Minibinder mutations against a bacterial anti-sigma factor antagonist

The target is a bacterial anti-sigma factor antagonist: MRERLVVRTNLQIAARHLDKVTIFDISGDIDLATSPQLRKALLREFRELKTPRVVLNLGAVRYIDSSGVASLVEGLKASREVRSRLILFGLNKTVREVLQLSRLVKIFEIYEDEAQSVAS

The starting minibinder, and first template, is: MDPEAQFREVESYIEKGRRITFEELERAISIYFAIIKNREYFKRQGLTEEALDELEEAFIEFLRQPQ

This is the structural model for those sequences.
């Protein structure tokens, strides 16, 4: 039996719901084509569900551009509107460089791993 | 669009504040990235170090504001 071709999307978002914390495990590219999916997920958590803490695992994100950053910023602004927290962890070299070179790293709350992100 | 016009466009979004759309935010961030990555080019086109520093500081503060 031979393998079937599987068409993969450029972005996958998997939600894990803990008590008062939602964790999104994100893989792939966050760019013009895919960032609306992330934006919708974040806005639903903050504006509709009022989740107190939303944690993004970015460890499998291969690429992010200005469109992806805009979605993160919109999510951050939404979290502040409802006094919730948006936390990032798992930044690889590529994502970290985008945020550092643009000097936007310090507007985000960033931890090294999931345990710190959930417990803080 | 020329460098001065790009600079002024970002300024206009900062001034507009909470009334900007997501599309405007996306464009503002895109232009801001271009400015940061090409700082020397913008300086050669007539923008001062002070203007660029002030824009960066204002833009970061603008991004910290709630929606």
């Amino acid at each position: 039996m031979r393998e079937r071709l599987v068409v993969r999307t450029n972005l996958q978002i998997a939600a894990r719901h803990l008590d008062k914390v939602t964790i999104f495990d994100i893989s792939g590219d966050i760019d013009l084509a895919t960032s609306p999916q992330l934006r919708k997920a974040l806005l639903r958590e903050f504006r509709e569900l009022k989740t107190p803490r939303v944690v993004l695992n970015l460890g499998a994100v291969r690429y992010i551009d200005s469109s992806g950053v805009a979605s993160l910023v919109e999510g951050l602004k939404a979290s502040r509107e409802v006094r919730s927290r948006l936390i990032l962890f798992g930044l690889n070299k590529t994502v970290r460089e985008v945020l550092q070179l643009s000097r936007l790293v310090k507007i985000f709350e960033i931890y090294e791993d999931e345990a710190q992100s959930v417990a803080s | 669009m020329d460098p001065e016009a790009q600079f002024r466009e970002v300024e206009s979004y900062i001034e507009k504040g909470r009334r900007i759309t997501f599309e405007e935010l996306e464009r503002a961030i895109s232009i801001y990235f271009a400015i940061i990555k090409n700082r020397e080019y913008f300086k050669r086109q007539g923008l001062t170090e002070e203007a660029l520093d002030e824009l960066e500081e204002a833009f970061i503060e603008f991004l910290r504001q709630p929606q």

Nothing here is measured in a lab: the structures are computed, and each effect is called from how a prediction rates the interface.

The first variant mutates the binder's isoleucine 29 to threonine, isoleucine 36 to methionine, arginine 64 to glutamine and glutamine 65 to methionine. Predicted affinity goes down. Ile29, in helix 2, lies against the target's Ser66, Val69, Ala70 and Val73, whereas the smaller, more polar threonine reaches only Ala70. Position 64 also loses its backbone hydrogen bond to target Arg80. Either loss could contribute, and the template stays.

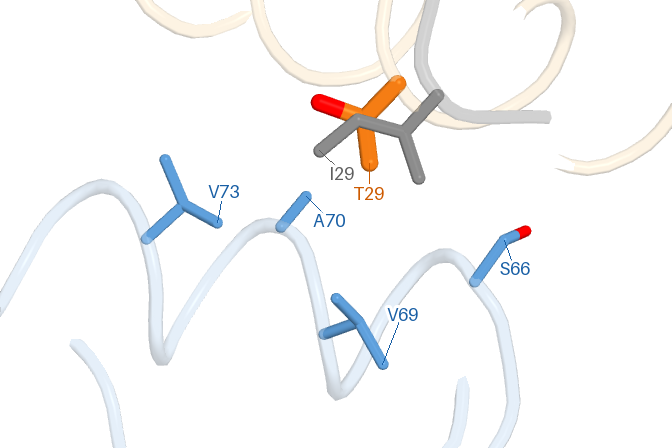
Isoleucine 29 to threonine, with the old side chain in gray, the new one in orange, and target Ser66, Val69, Ala70 and Val73 in blue. Here and below, any dashes link polar atoms that lie close in one sampled model; the text goes by what most predictions agree on, which may be fewer bonds.

Changing phenylalanine 22 to tryptophan, leucine 25 to phenylalanine, leucine 63 to methionine and glutamine 67 to arginine is predicted to destabilize the complex. Phe25 touches more of the target than leucine does, but Trp22 loses target Ser71 and Met63 loses target Ile107. Arg67 forms a salt bridge with target Glu74 while approaching the like charge of target Arg47, which may offset the gain. None is kept.

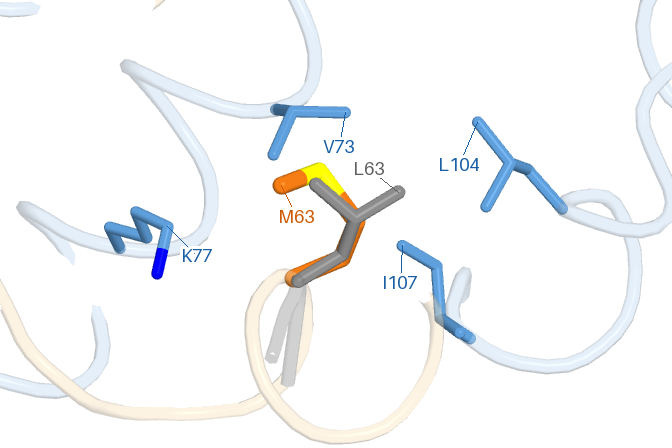
Leucine 63 to methionine, beside target Val73, Lys77, Leu104 and Ile107.

With glutamate 26 changed to methionine and proline 66 to tyrosine, the modelled interface becomes neither stronger nor weaker. Met26 rests on target Ser67 and Ala70 without glutamate's hydrogen bond to the serine. In the binder's tail, Tyr66 trades target Arg80 for Val73, Lys77 and a hydrogen bond to Glu74. Gains and losses may cancel, and the template is unchanged.

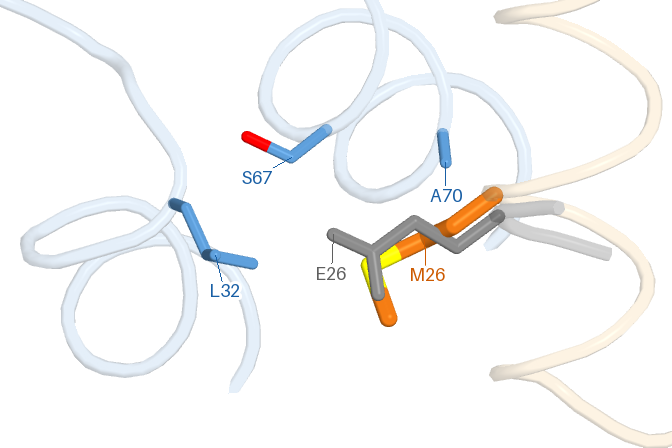
Glutamate 26 to methionine, beside target Leu32, Ser67 and Ala70.

Mutating tyrosine 32 to glutamine has a neutral effect on predicted binding. The tyrosine, in helix 2, contacts target Ser102 and Leu104 and hydrogen bonds to the Ser102 backbone. Glutamine makes no lasting contact, which suggests those interactions add little here. The template keeps tyrosine.

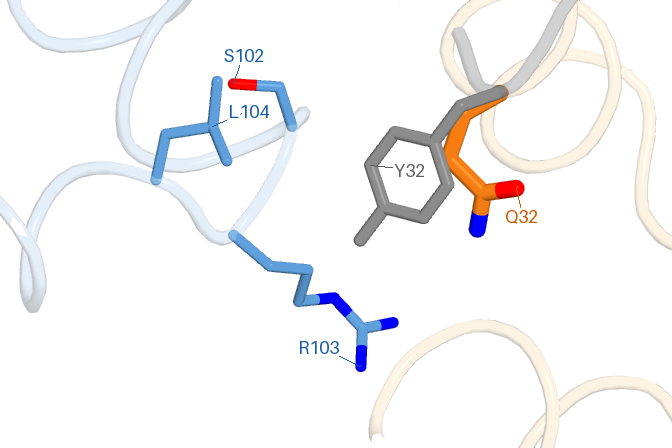
Tyrosine 32 to glutamine, near target Ser102, Arg103 and Leu104.

The next variant takes phenylalanine 22 to tyrosine, leucine 25 to alanine, phenylalanine 33 to tyrosine and leucine 63 to valine. It would seem to leave predicted affinity far lower, and is dropped. All the original side chains make nonpolar contacts, the leucines sharing target Val73. Adding hydroxyls to the rings while shortening the leucines may disrupt that face, but the binder cannot be placed reliably, so there are no new contacts to read.

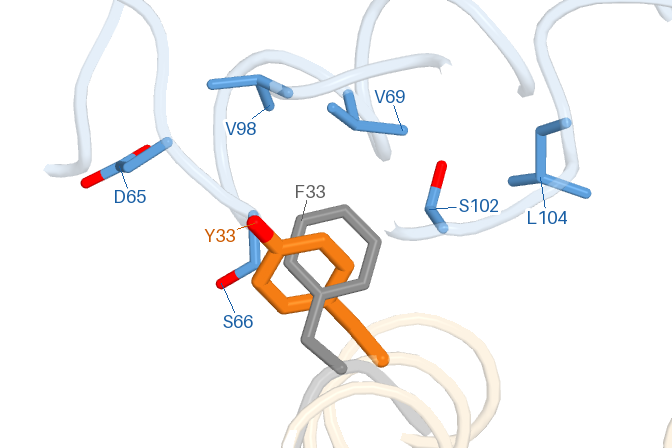
Phenylalanine 33 to tyrosine, with target Ser66, Val69, Val98 and Ser102.

For phenylalanine 33 to glycine alone, predicted affinity goes up, and this variant becomes the template. The ring sits against target Ser66, Val69, Val98 and Ser102, while glycine only grazes Ser102. The gains appear elsewhere: binder Ile36 meets target Arg103, binder Glu56 adds a salt bridge to target Lys106, and binder Ile60 reaches target Ile107. Removing the rigid ring plausibly lets the helices settle into a better fit.

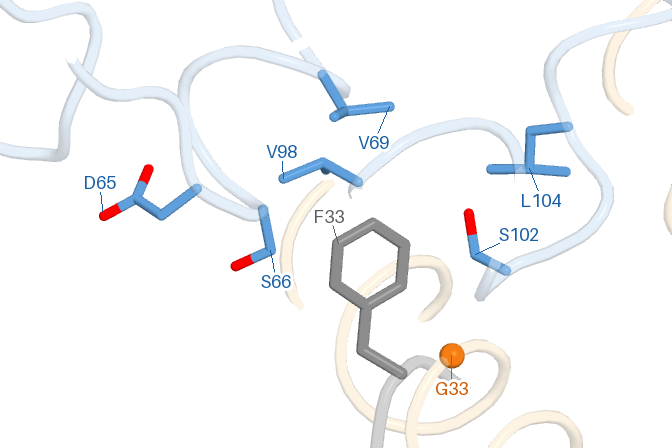
Phenylalanine 33 to glycine, with target Ser66, Val69, Val98 and Ser102.

Changing glutamate 56 to serine and glutamine 67 to histidine destabilizes the modelled complex. Glu56, in helix 4, pairs with the positive charges of target Arg103 and Lys106; the short, neutral serine hardly reaches Arg103. His67 gains hydrogen bonds to target Arg47 and Glu74, apparently too little to repay the lost salt bridges. Neither mutation is kept.

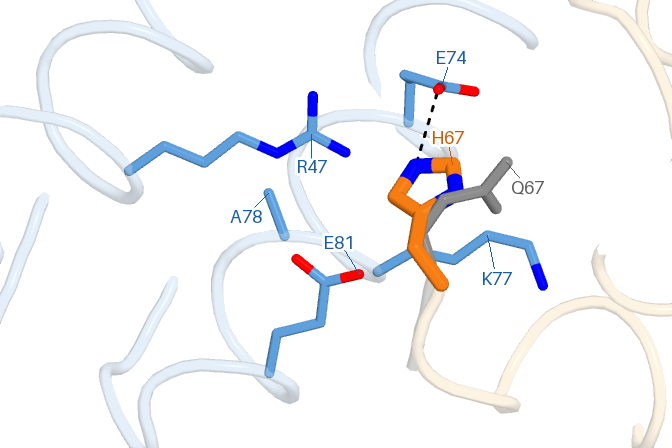
Glutamine 67 to histidine, among target Arg47, Glu74, Lys77 and Glu81.

Under leucine 63 to alanine, the interface is expected to become stronger. The leucine, in helix 4, presses against target Val73, Leu104 and Ile107, whereas alanine just brushes the surface. Binder Leu25 gains contact with target Glu74, and the backbones of binder Gln67 and target Lys77 form a hydrogen bond. A small side chain here may let the rest of the binder seat better. Ala63 joins the template.

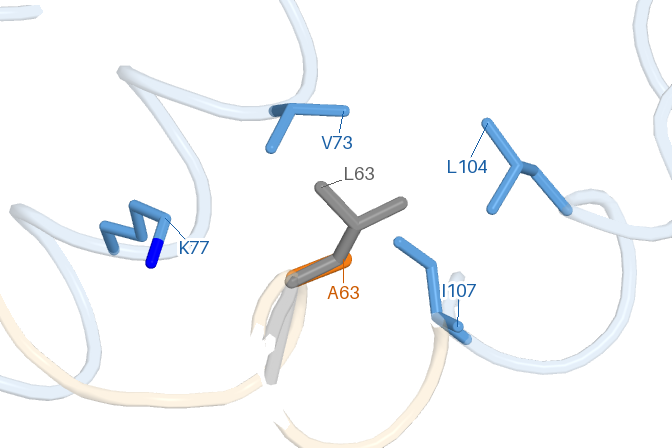
Leucine 63 to alanine, beside target Val73, Lys77, Leu104 and Ile107.

Together, tyrosine 13 to leucine, isoleucine 36 to methionine, isoleucine 60 to leucine and arginine 64 to leucine have a positive effect on predicted binding, and all are carried forward. Met36 adds target Ser102 to its contacts, and Leu60 adds target Leu104. Leu64 keeps the backbone hydrogen bond to target Arg80 and lies against that residue, without placing a positive charge beside it. Position 13 is off the interface. Better nonpolar packing is a likely cause, though no single mutation can take the credit.

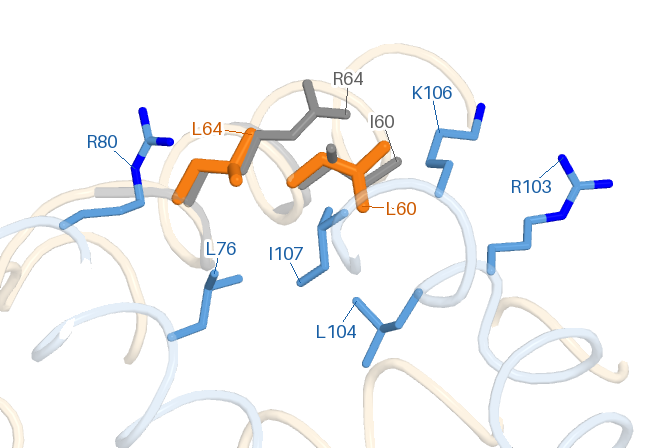
Isoleucine 60 to leucine and arginine 64 to leucine, with target Arg80, Leu104, Lys106 and Ile107.

It would seem that phenylalanine 22 to tryptophan with lysine 37 to phenylalanine leaves computed affinity far lower. Trp22 touches the same target residues as before, Arg39, Ala70, Ser71 and Glu74, and Phe37 makes firmer contact with target Leu101. Binder Leu25 loses target Ala70 and Val73, perhaps displaced by the larger ring, but the contacts do not explain so large a drop. The template stays.

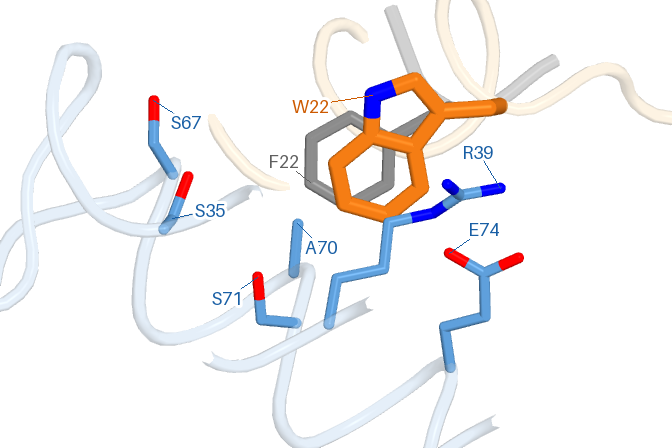
Phenylalanine 22 to tryptophan, against target Arg39, Ala70, Ser71 and Glu74.

For glutamate 56 to aspartate, predicted affinity goes down. Aspartate has the same charge on a side chain shorter by a carbon, and it holds the salt bridge to target Arg103 while losing that to Lys106. Binder Leu60 also comes away from target Leu104. Reach appears to matter as well as charge, and glutamate is retained.

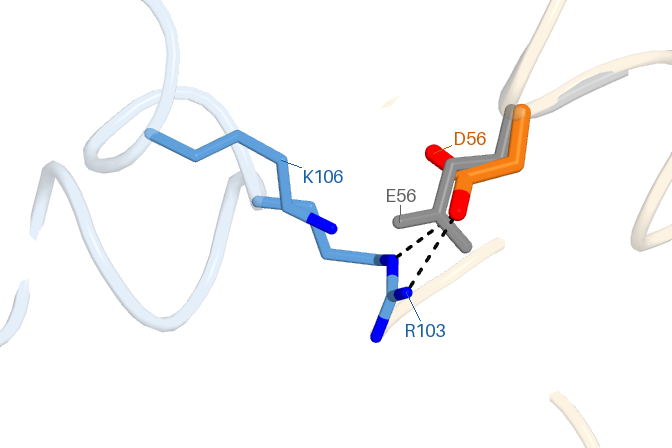
Glutamate 56 to aspartate, with target Arg103 and Lys106.

Mutating serine 30 to alanine leaves the predicted stability of the complex about unchanged. Either side chain at this helix 2 position only skims target Ser66, so the hydroxyl seems to contribute little. The template keeps serine.

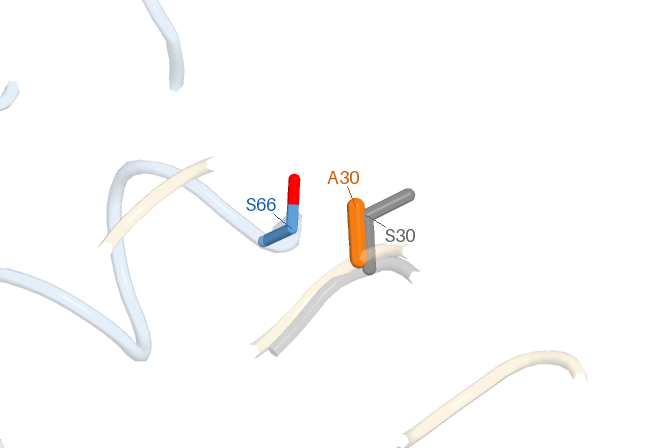
Serine 30 to alanine, next to target Ser66.

With glycine 33 changed to methionine and lysine 37 to glutamate, the modelled interface becomes stronger, and both enter the template. Where glycine offers almost nothing, Met33 contacts target Ser66, Val69 and Ser102. Its flexible chain may fill a space that suits the stiff phenylalanine ring less well. Glu37 also rests on target Leu101, which lysine scarcely touches, so the gain cannot be assigned to either alone.

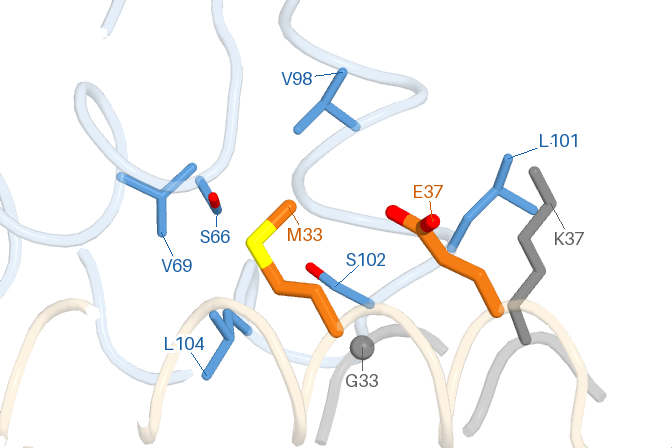
Glycine 33 to methionine and lysine 37 to glutamate, with target Ser66, Val69, Leu101 and Ser102.

The combined effect of glutamate 15 to alanine, phenylalanine 22 to glycine, serine 30 to alanine and glutamate 37 to methionine on binding is predicted to be neutral. Positions 15 and 30 make little or no contact. Gly22 gives up target Arg39, Ala70 and Glu74, while Met37 keeps target Leu101 and adds Ser102. Either the Phe22 ring matters less than its contacts suggest or the other mutations compensate. The variant is not adopted.

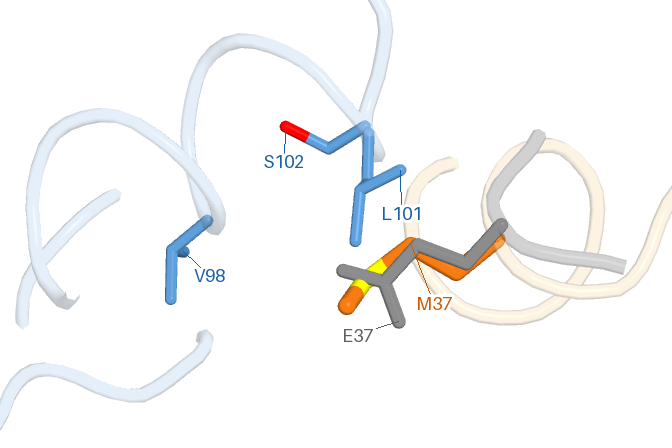
Glutamate 37 to methionine, near target Val98, Leu101 and Ser102.

Glutamate 56 to aspartate with phenylalanine 59 to lysine would seem to leave predicted affinity far lower, and is dropped. In the template, Glu56 bridges target Arg103 and Lys106, and Phe59 covers target Leu104. The variant has no dependable bound structure. A reasonable inference is that lysine compounds the shorter acid by putting a positive charge on a nonpolar spot flanked by basic residues.

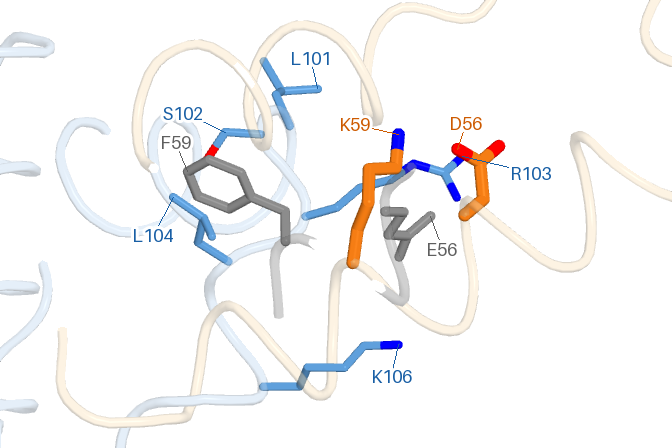
Glutamate 56 to aspartate and phenylalanine 59 to lysine, laid onto the template's pose beside target Arg103, Leu104 and Lys106.

For leucine 25 to valine, expected affinity goes down. Both residues contact target Glu74, and the only contact lost is between binder Gln67 and target Lys77, so the contacts offer little explanation. Valine's shorter reach and weaker preference for helices may play a part. Leucine stays.

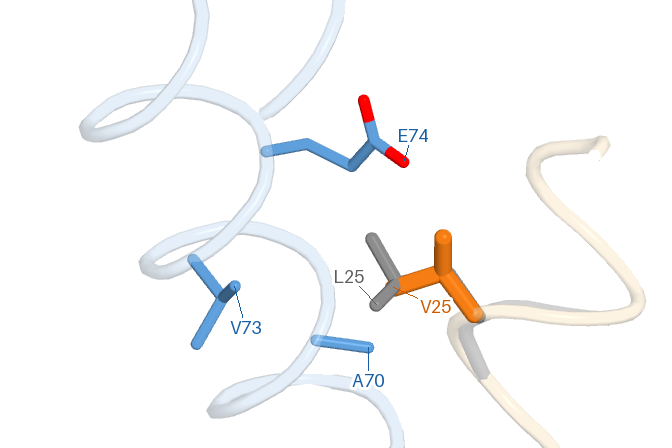
Leucine 25 to valine, beside target Ala70, Val73 and Glu74.

Changing methionine 36 to leucine, glutamate 56 to tryptophan, phenylalanine 62 to tryptophan and glutamine 65 to phenylalanine is predicted to destabilize the complex greatly. Trp56 lies on target Arg103 and Leu104 and hydrogen bonds to the Ser102 backbone, but cannot form glutamate's salt bridges. Positions 62 and 65 lose their backbone hydrogen bonds to target Lys77. These losses probably outweigh a new salt bridge from binder Asp53 to target Arg103, and the template stands.

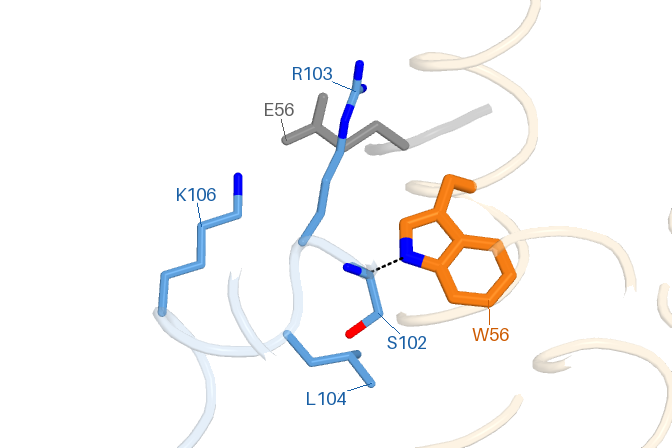
Glutamate 56 to tryptophan, with target Ser102, Arg103, Leu104 and Lys106.

Under leucine 25 to alanine and leucine 64 to glutamate, the computed interface becomes weaker. Ala25 no longer reaches target Glu74. Glu64 might look like a partner for target Arg80, yet it forms no salt bridge and loses leucine's packing and backbone hydrogen bond there, keeping only target Ile107. Either mutation could be responsible, and neither is kept.

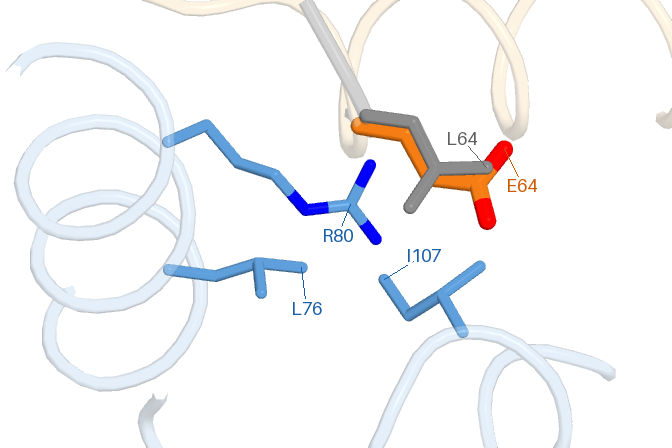
Leucine 64 to glutamate, near target Leu76, Arg80 and Ile107.

Glutamate 56 to aspartate is tried again, now on the template carrying Met33 and Glu37, and its effect on predicted binding is negative. Asp56 pairs with target Arg103 but misses Lys106, and renewed contact between binder Tyr32 and target Ser102 does not make up for it. The repeat supports the inference that this position needs glutamate's length, and the template keeps it.

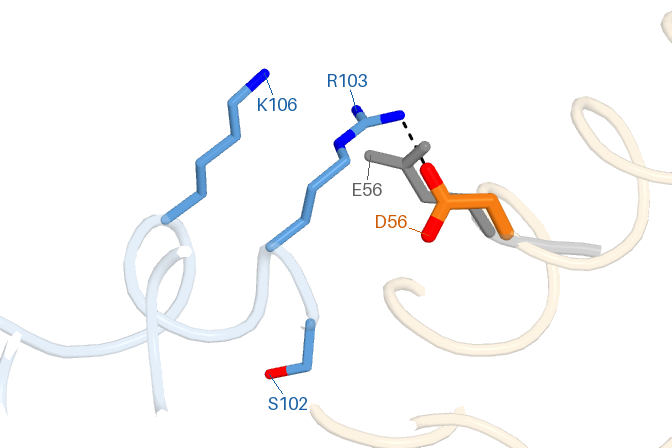
Glutamate 56 to aspartate, with target Ser102, Arg103 and Lys106.

The best design overall is the template carrying Leu13, Met33, Met36, Glu37, Leu60, Ala63 and Leu64. It is predicted to bind far better than the start, and its interface is modelled with confidence.

Its sequence is: MDPEAQFREVESLIEKGRRITFEELERAISIYMAIMENREYFKRQGLTEEALDELEEAFLEFALQPQ

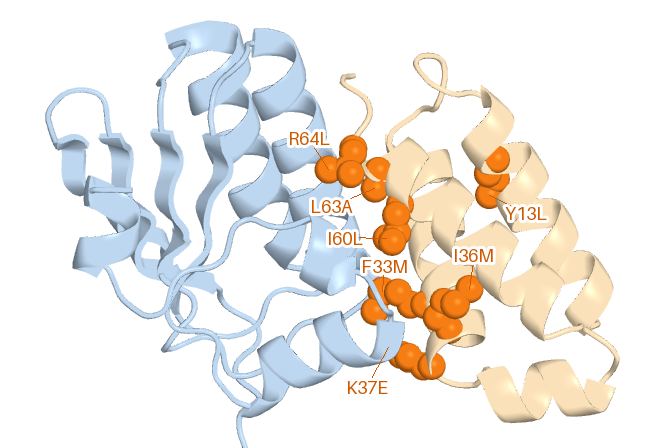
The whole final complex, with the target in pale blue, the binder in pale orange and the side chains that differ from the start as orange spheres.

Against this target, the predictions favor a largely nonpolar face on binder helices 2 and 4, with a well-placed acid. The clearest preference is glutamate at position 56, long enough to pair with target Arg103 and Lys106. Further along helix 4, the favored design sets Phe59, Leu60 and Leu64 across target Leu104, Ile107 and Arg80, with a small alanine at 63, while the backbone at 62, 65 and 67 hydrogen bonds to target Lys77. On helix 2, it has leucine at 25, Ile29 over target Val69, Ala70 and Val73, and flexible methionines at 33 and 36 around target Ser102, with Glu37 on target Leu101. Of these choices, only Leu25, Glu56 and Ala63 are supported by single mutations. Binder positions 30 and 32 appear more tolerant.

The predictions argue against shortening the binder's Glu56 or Leu25, and against phenylalanine at 33 or leucine at 63, where more contact does not mean a better fit. With less certainty, since the evidence comes from combined mutations, they also disfavor tryptophan at 22, threonine at 29, lysine at 59, charged side chains at 64, and bulky replacements at 62 and 65 that lose the backbone hydrogen bonds to target Lys77.